Tuning a nanobody against a DUF1203 domain-containing protein

The starting design is a nanobody (VHH) that meets its target with all three CDR loops and part of its framework. The target is a DUF1203 domain-containing protein, possibly just one domain of it. Every structure here is computed, and every verdict on binding is drawn from those models without any measurement.

Target sequence: MVTTTRTAFLIRPLPAEVLADLRRTDRDAGGQPPERHRAGGGEPLRCCLRDAEPGEPLLLFGYAPPLPPGPYREVGPVFAHASACAGPADGAGYPAGWRGRAQVLRAYDDRGRIVGGRRHDGDAPETVIADLFADPAVRVLHSRNVVYGCWMFAVVRS

Starting nanobody: QVQLVESGGGLVQAGGSLRLSCAASGRTFSRYAVAWFRRAPGKEREFVAAINWNGDSTYYTDSVKGRFTISRDHAKNTVSLQMNSLRPEDTAVYYCAAPGMDRAGGRYRTSWGQGTRVTVSA

Modelled complex:
Amino acid sequence: MVTTTRTAFLIRPLPAEVLADLRRTDRDAGGQPPERHRAGGGEPLRCCLRDAEPGEPLLLFGYAPPLPPGPYREVGPVFAHASACAGPADGAGYPAGWRGRAQVLRAYDDRGRIVGGRRHDGDAPETVIADLFADPAVRVLHSRNVVYGCWMFAVVRS
Amino acid sequence: QVQLVESGGGLVQAGGSLRLSCAASGRTFSRYAVAWFRRAPGKEREFVAAINWNGDSTYYTDSVKGRFTISRDHAKNTVSLQMNSLRPEDTAVYYCAAPGMDRAGGRYRTSWGQGTRVTVSA
């Protein structure tokens, strides 16, 4: 039996091109213009996977995380920087500032259907990610807030 | 109720090796992924390595790849971290972690061990 060594899973933020298109067209996934805000502080930014500092210019808009067509696709609210954002640091792994925050990981197969899901307390999410990816049918995970269910980021195998 | 106990820490010269072990009491954790984390003085806890429940996939942070190997022994109900080519920056308290028992029908709260200290001298 050969032990498979993997570099890590990859954390996928809101794609930079989605924000660039939104700034240009002023239309989100639902065809609506984004709301423009100054951060009160603590708004979770999906472009760079950290909480906003007070006063930062933000967009609030509808985002459809990519999945194959089907009834499990969702559009839901996300915050992101209003201006161009460099995103998370290369190779950063799980967002350090969001450890200790409870999340639900939803597991999707190659047809975009939910085939699993796990809640975790945010302390060692890597254990839950590893267990979910032990099922070879799982193609992508979505991390979502427990109470309001908003999408935070995606996780794929590297 | 799962309790995790780490062992195998100690003082070692740079370039040396140590093998850490994580054992569970109460319940087997052969059906759970296990991860190692570490905390250096003044730093936040960081992910080191994980192994899925059946042992066929392992995950490593970039700074330890090629030097550390995580493995599990289902008969002994243990998970080990073989640490080779140790560097002073590997100095930390090492913790094992597993998904905890769920209060509402799934795994929720992380189970942590007490930690084992690794000191790598220059």
């Amino acid at each position: 039996m050969v032990t498979t060594t993997r570099t890590a899973f990859l954390i996928r933020p809101l794609p930079a091109e989605v924000l660039a298109d939104l700034r240009r067209t002023d239309r989100d996934a639902g065809g609506q213009p984004p709301e423009r805000h100054r951060a009160g502080g603590g708004e979770p930014l999906r472009c760079c996977l950290r909480d906003a500092e007070p006063g930062e210019p933000l967009l609030l808009f509808g985002y459809a995380p990519p999945l194959p067509p089907g009834p499990y696709r969702e559009v839901g609210p996300v915050f992101a920087h209003a201006s161009a954002c460099a995103g998370p640091a290369d190779g950063a792994g799980y967002p350090a500032g969001w450890r200790g925050r409870a999340q639900v990981l939803r597991a999707y197969d190659d047809r975009g259907r939910i085939v699993g899901g796990r809640r975790h307390d945010g302390d060692a999410p890597e254990t839950v990610i590893a267990d979910l990816f032990a099922d070879p049918a799982v193609r992508v995970l979505h991390s979502r807030n427990v109470v309001y269910g908003c999408w935070m980021f995606a996780v794929v195998r590297s | 109720q799962v309790q995790l106990v780490e062992s195998g820490g100690g003082l070692v010269q740079a370039g040396g090796s140590l093998r850490l072990s994580c054992a569970a009491s109460g319940r087997t954790f052969s059906r759970y992924a296990v991860a190692w984390f570490r905390r250096a003085p003044g730093k936040e806890r960081e992910f080191v390595a994980a192994i899925n429940w059946n042992g066929d996939s392992t995950y490593y942070t970039d700074s330890v790849k090629g030097r550390f190997t995580i493995s599990r022994d289902h008969a002994k109900n243990t998970v080990s971290l073989q640490m080779n080519s140790l560097r002073p920056e590997d100095t930390a308290v090492y913790y094992c972690a597993a998904p905890g028992m769920d209060r509402a029908g799934g795994r929720y709260r992380t189970s942590w061990g007490q930690g084992t200290r690794v000191t790598v001298s220059a």

Residues are numbered sequentially along each chain, not by an antibody scheme. The nanobody sits across a target helix and the strand and loop leading into it. Binder A33 and P99 rest against target T127, and the A33 backbone hydrogen-bonds to target D131. In CDR2, N52 lies against target A130 and A134, while Y59 meets target A8, F9 and A130. Framework residues F37, F47 and W112 together cover target D123, A124 and E126. In CDR3, Y108 and T110 form hydrogen bonds along target R119 to D121, and R107 sits near the similarly charged target R118.

1. Q: What does V34L, a slightly larger hydrophobic side chain in CDR1, do? A: Predicted binding is about the same. Binder V34 only grazes target T127, and L34 has no lasting contact, so this position seems to contribute little directly. Binder R107 also ceases to sit near target R118, with no evident benefit. The starting design remains the incumbent, the best design so far, on which each new variant is built.

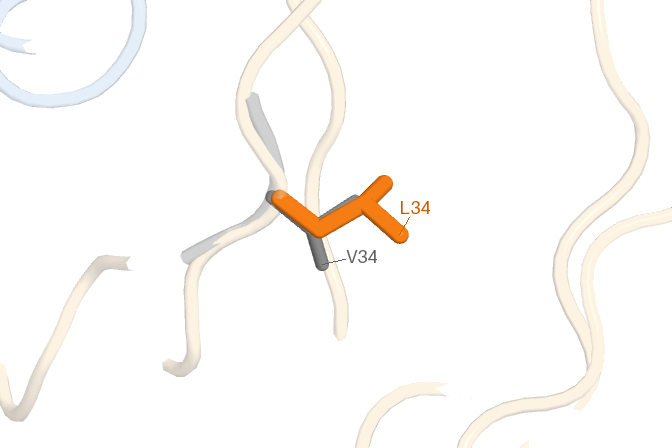
The V34L site, with the old side chain gray and the new one orange; target residues are blue in close-ups, but none is near enough to appear here. The close-ups each come from a single predicted structure, whose polar contacts are dashed; the text counts only contacts that most of the models share.

2. Q: How does M101R, which adds a positive charge to CDR3, fare? A: This variant is a better predicted binder and becomes the incumbent. Neither methionine nor arginine keeps a steady contact with the target. The like-charge pairing of binder R107 with target R118 disappears, but it also did with V34L, so the contacts do not explain the gain.

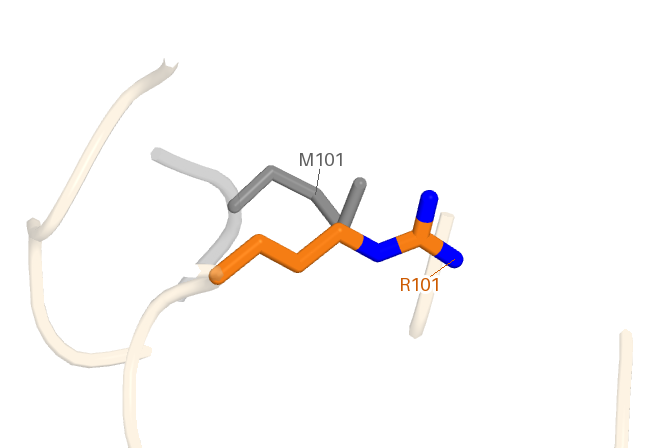
The M101R site, with no target residue near enough to be drawn.

3. Q: What happens when CDR3 takes P99A+R109K? A: Predicted binding is far weaker, and the incumbent stays. Binder P99 rests against target T127, while R109 only brushes target D121. The variant cannot be placed reliably on the target, so its contacts are unknown. Losing the rigid proline ring may loosen the loop, but this pair alone cannot show which mutation is responsible.

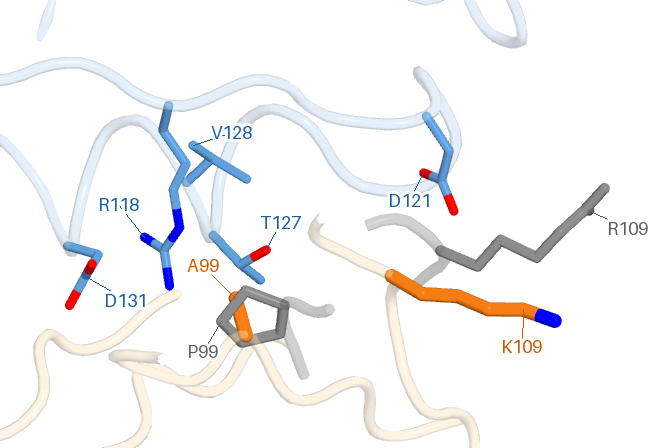
P99A+R109K, shown with target R118, D121, T127, V128 and D131.

4. Q: What comes of Y108R, exchanging an aromatic ring in CDR3 for a positive charge? A: It is predicted to impair binding severely and is dropped. Binder Y108 lies against target R119 and H120, whereas the arginine variant has no dependable pose. A likely reason is that the mutation removes a flat packing surface and brings a positive charge toward target R118 and R119.

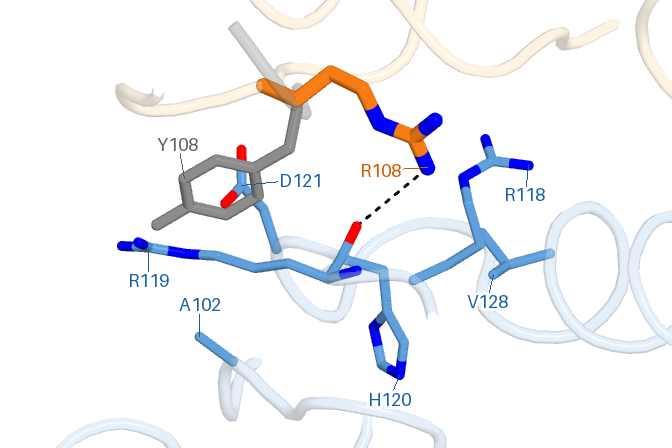
Y108R, shown with target residues including R118, R119, H120 and D121.

5. Q: How does Y32N+D102E, changing CDR1 and CDR3 together, compare? A: The variant is predicted to bind more tightly, and both mutations join M101R in the incumbent. Binder Y32 skims target D131, and N32 skims both that residue and target R118. Binder residue 102 touches target R119 only lightly before and after, and binder F37 loses its contact with target E126. These small shifts offer no clear explanation, and neither mutation can take the credit from this comparison.

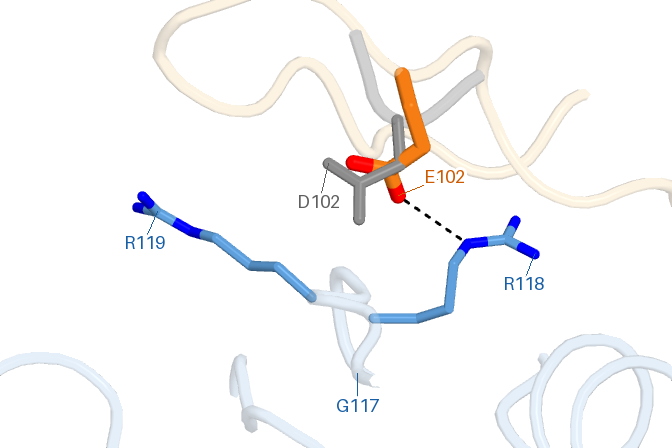
The D102E mutation, shown with target G117, R118 and R119.

6. Q: What is the effect of A33S, which adds a hydroxyl in CDR1? A: Predicted binding hardly changes, so the incumbent keeps alanine. Serine retains the backbone hydrogen bond to target D131 and adds hydrogen bonds to that residue's backbone and side chain. Its packing shifts from target T127 to A130 and D131. The new bonds may only repay the cost of taking polar groups out of water.

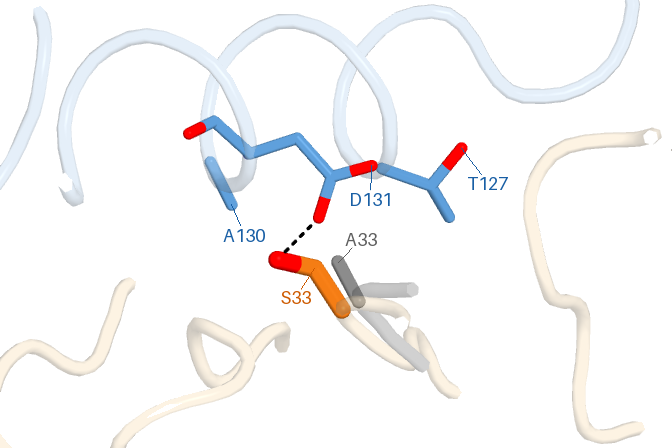
A33S, shown with target T127, A130 and D131.

7. Q: What follows from N52D, an amide replaced by an acid in CDR2? A: Predicted binding is stronger, and D52 is carried forward. Binder N52 lies against target A130 and A134. Aspartate keeps only the A134 contact, while binder A33 now reaches target A130. No salt bridge appears, so the gain may reflect a small resettling against the helix more than a direct attraction of charges.

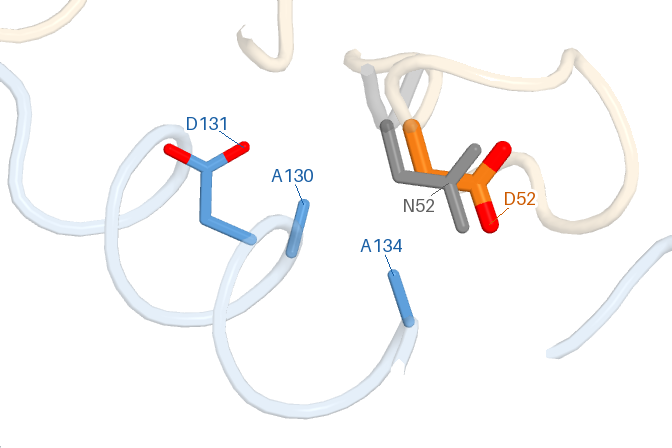
N52D, shown with target A130, D131 and A134.

8. Q: What does N32Y, restoring the original tyrosine, do? A: The variant is an equally good predicted binder, and the incumbent keeps N32. Either side chain makes only glancing contact with target D131. This hints that D102E mattered more in the earlier pair, although that mutation is never tested alone and D52 is now present too.

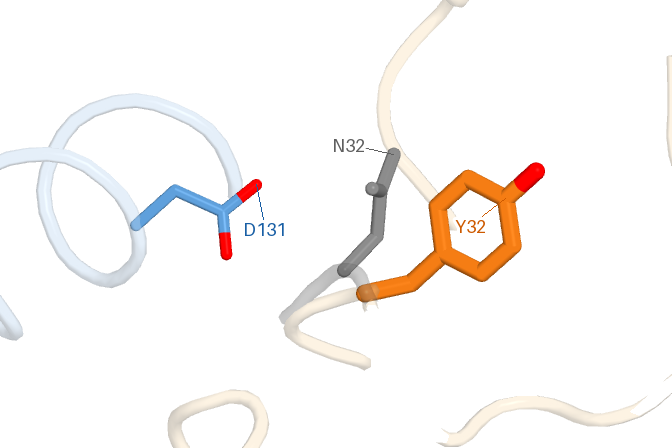
N32Y, shown with target D131.

9. Q: How does D56S, removing a negative charge from CDR2, turn out? A: Predicted binding stays level, and the incumbent is unchanged. Binder D56 brushes target T3, T4 and T5, while serine holds no steady contact. Backbone hydrogen bonding between binder T58 and target T7 is lost as well, which suggests that this edge of the interface has some slack.

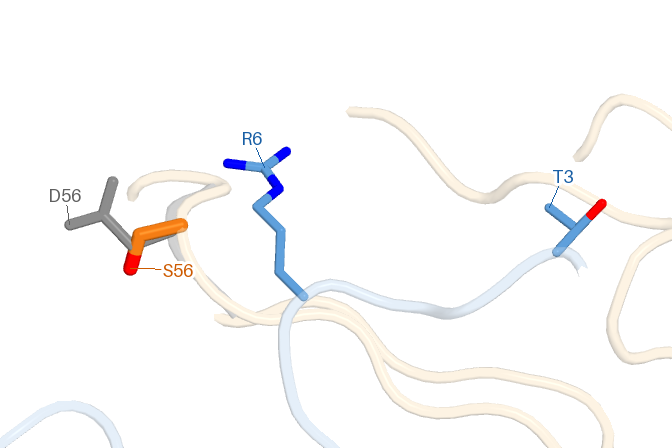
D56S, shown with target T3 and R6.

10. Q: What about D56L+A97G, in CDR2 and at the base of CDR3? A: This is a much poorer predicted binder, and neither mutation is kept. In the incumbent, D56 lightly touches target T3 to T5, and A97 lightly touches target A124 and T127. No trustworthy pose emerges for the variant. Leucine may be ill suited to a polar edge, or glycine may make the loop's base too flexible, but the two effects cannot be separated.

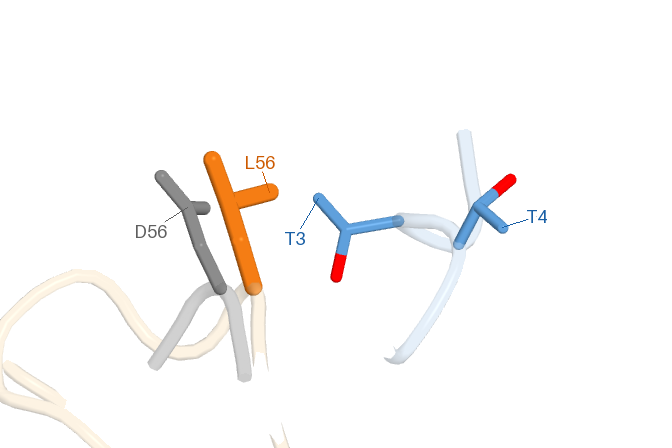
The D56L mutation, shown with target T3 and T4.

11. Q: What results from Y59D, a short acid in place of a CDR2 ring? A: The variant is predicted to bind far more weakly, so Y59 stays. The tyrosine spans target T7, A8, F9 and A130, linking the N-terminal segment with the helix. With aspartate, the nanobody adopts a different pose, in which D59 forms a salt bridge with target R38. The ring's broad packing probably helps hold the original arrangement, and a salt bridge elsewhere does not appear to make up for it.

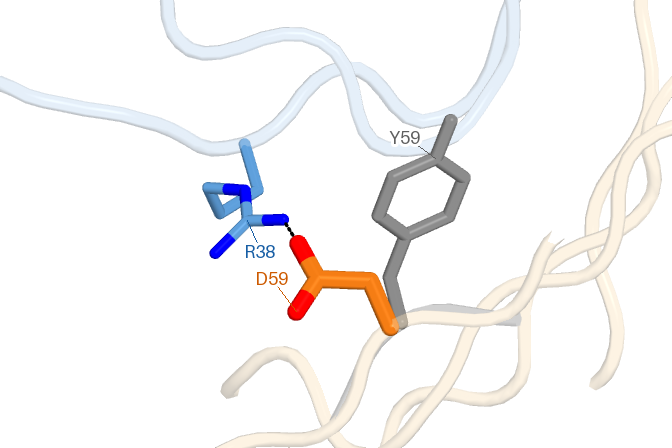
Y59D, with the old binder laid onto the new pose and target R38 drawn.

12. Q: What does P99A do by itself? A: It is predicted to impair binding greatly, and the incumbent keeps proline. Alanine still meets target T127 and also reaches D131, but the surroundings shift. Binder A35 takes over from A33 against target T127, Y108 moves from target R119 to R118, and T110 loses its backbone hydrogen bond to target D121. Binder R107 also comes near the positive target R119. Proline thus seems to hold CDR3 in shape, and its loss could be enough to account for the P99A+R109K result.

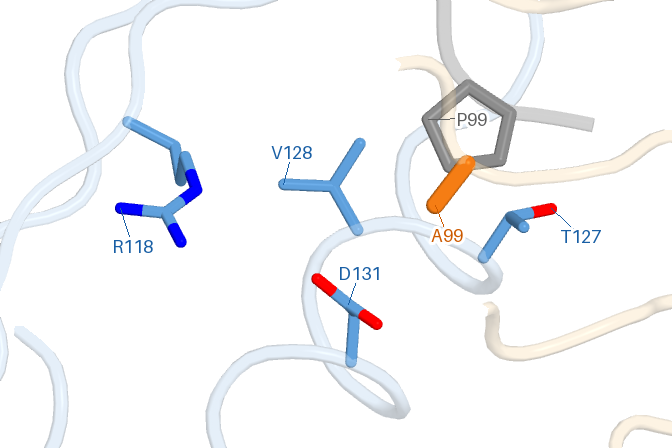
P99A, shown with target R118, T127, V128 and D131.

13. Q: How does D52F, placing an aromatic ring in CDR2, fare? A: Predicted binding is much weaker, and D52 is retained. Aspartate sits against target A134, whereas the phenylalanine variant finds no convincing placement. Since the similarly sized asparagine and aspartate both fit, the ring is probably too bulky for this spot beside the helix, even with hydrophobic neighbors.

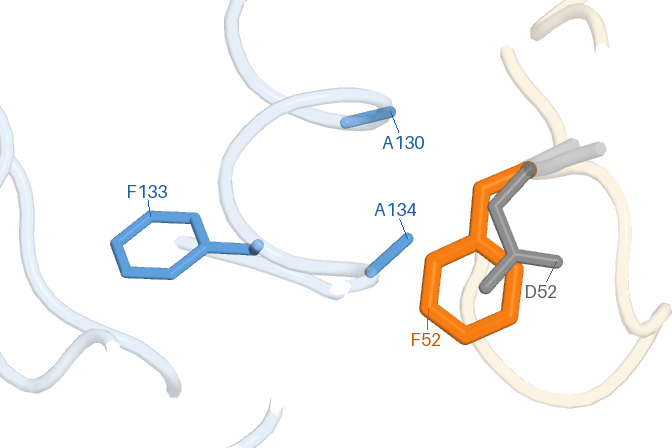
D52F, shown with target A130, F133 and A134.

14. Q: What happens with T58N, one polar CDR2 residue for another? A: There is no appreciable change in predicted binding, and the incumbent stands. Binder T58 pairs its backbone with those of target T5 and T7, while N58 merely grazes target T4 and R6. Binder Y108 gains a contact with target D121. That gain may offset the loss, or the backbone pairing may be worth little, as D56S suggests.

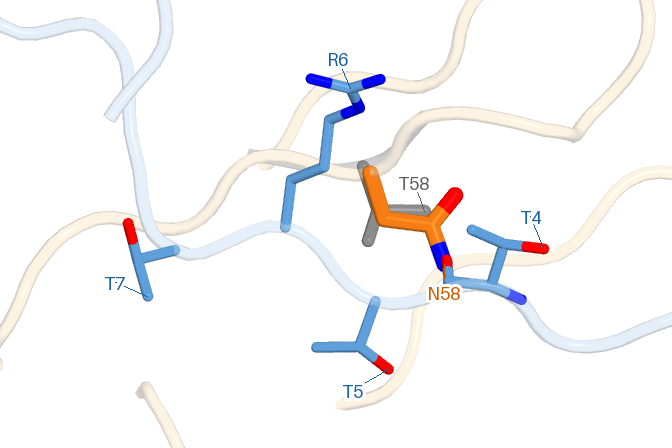
T58N, shown with target T4, R6 and their neighbors T5 and T7.

15. Q: What do the two tryptophans of T58W+Y108W bring? A: The variant is predicted to bind about as tightly as the incumbent and is not adopted. Binder W58 trades backbone hydrogen bonds for packing against target T4 and T5. Binder W108 covers target R119, H120 and D121, where tyrosine lies against R119 alone. Another aromatic ring therefore seems acceptable at 108, unlike arginine, although opposite effects of the two mutations could be cancelling.

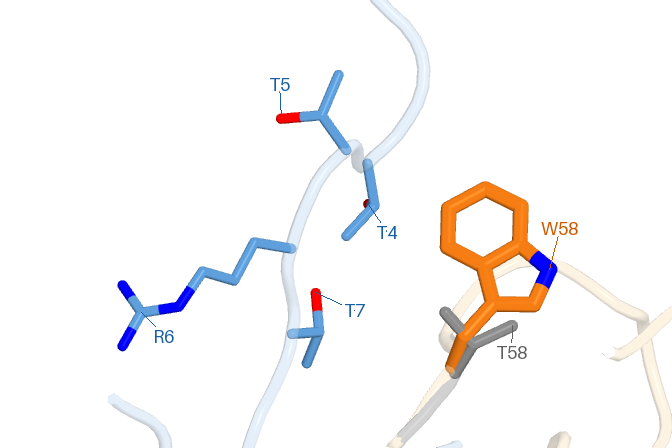
The T58W mutation, shown with target T4, T5, R6 and T7.

16. Q: What is the effect of A33L, a longer hydrophobic side chain in CDR1? A: It gives a far poorer predicted binder, and the incumbent holds. Binder A33 nestles among target T127, A130 and D131, with its backbone hydrogen-bonded to D131. The leucine variant cannot be positioned with confidence. Alanine and serine both fit, so leucine most likely overfills the space and pushes the loop off the helix.

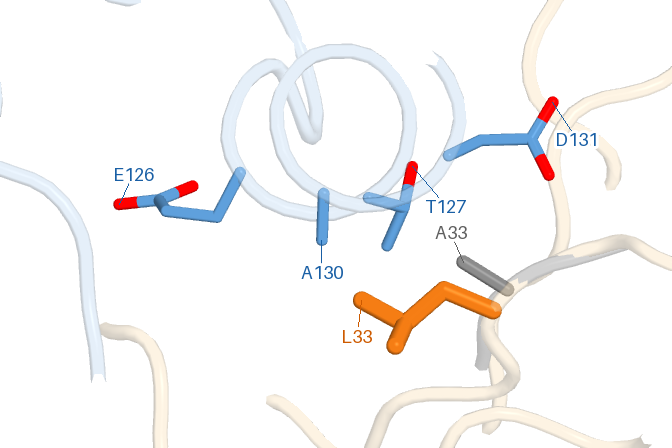
A33L, shown with target E126, T127, A130 and D131.

The best design overall is variant 7, which carries Y32N+N52D+M101R+D102E. It is predicted to bind far more tightly than the starting design, and its modelled interface is of moderate confidence.

Final nanobody: QVQLVESGGGLVQAGGSLRLSCAASGRTFSRNAVAWFRRAPGKEREFVAAIDWNGDSTYYTDSVKGRFTISRDHAKNTVSLQMNSLRPEDTAVYYCAAPGRERAGGRYRTSWGQGTRVTVSA

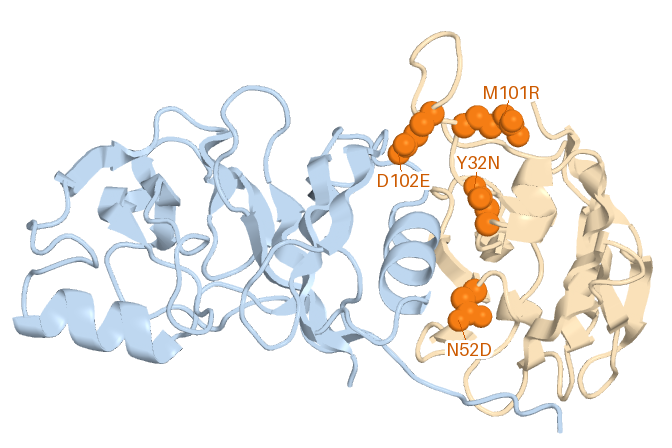
The whole final complex, with the target pale blue, the binder pale orange and the side chains that differ from the start as orange spheres.

The predictions favor a binder that fits closely against the target helix from E126 to A134. That means a small residue at binder position 33, alanine or serine, and a compact polar one at 52, preferably aspartate. They also favor proline at 99, which meets target T127 and appears to set up CDR3 so that T110 can hydrogen-bond to target D121.

Around this core, the models favor aromatic side chains: Y59 against target T7 to F9 and A130, and tyrosine or perhaps tryptophan at 108 against target R119. Framework F37, F47 and W112 cover target D123, A124 and E126, though no variant tests them. Binder R101 and the pair N32 and E102 accompany stronger predicted binding for reasons the contacts leave open. Binder position 58 tolerates varied replacements, and 34 and 56 accept leucine and serine respectively.

The changes to avoid, according to the predictions, are bulk at binder positions 33 and 52, loss of the proline at 99, a charged side chain in place of the ring at 59 or 108, and the combination D56L+A97G.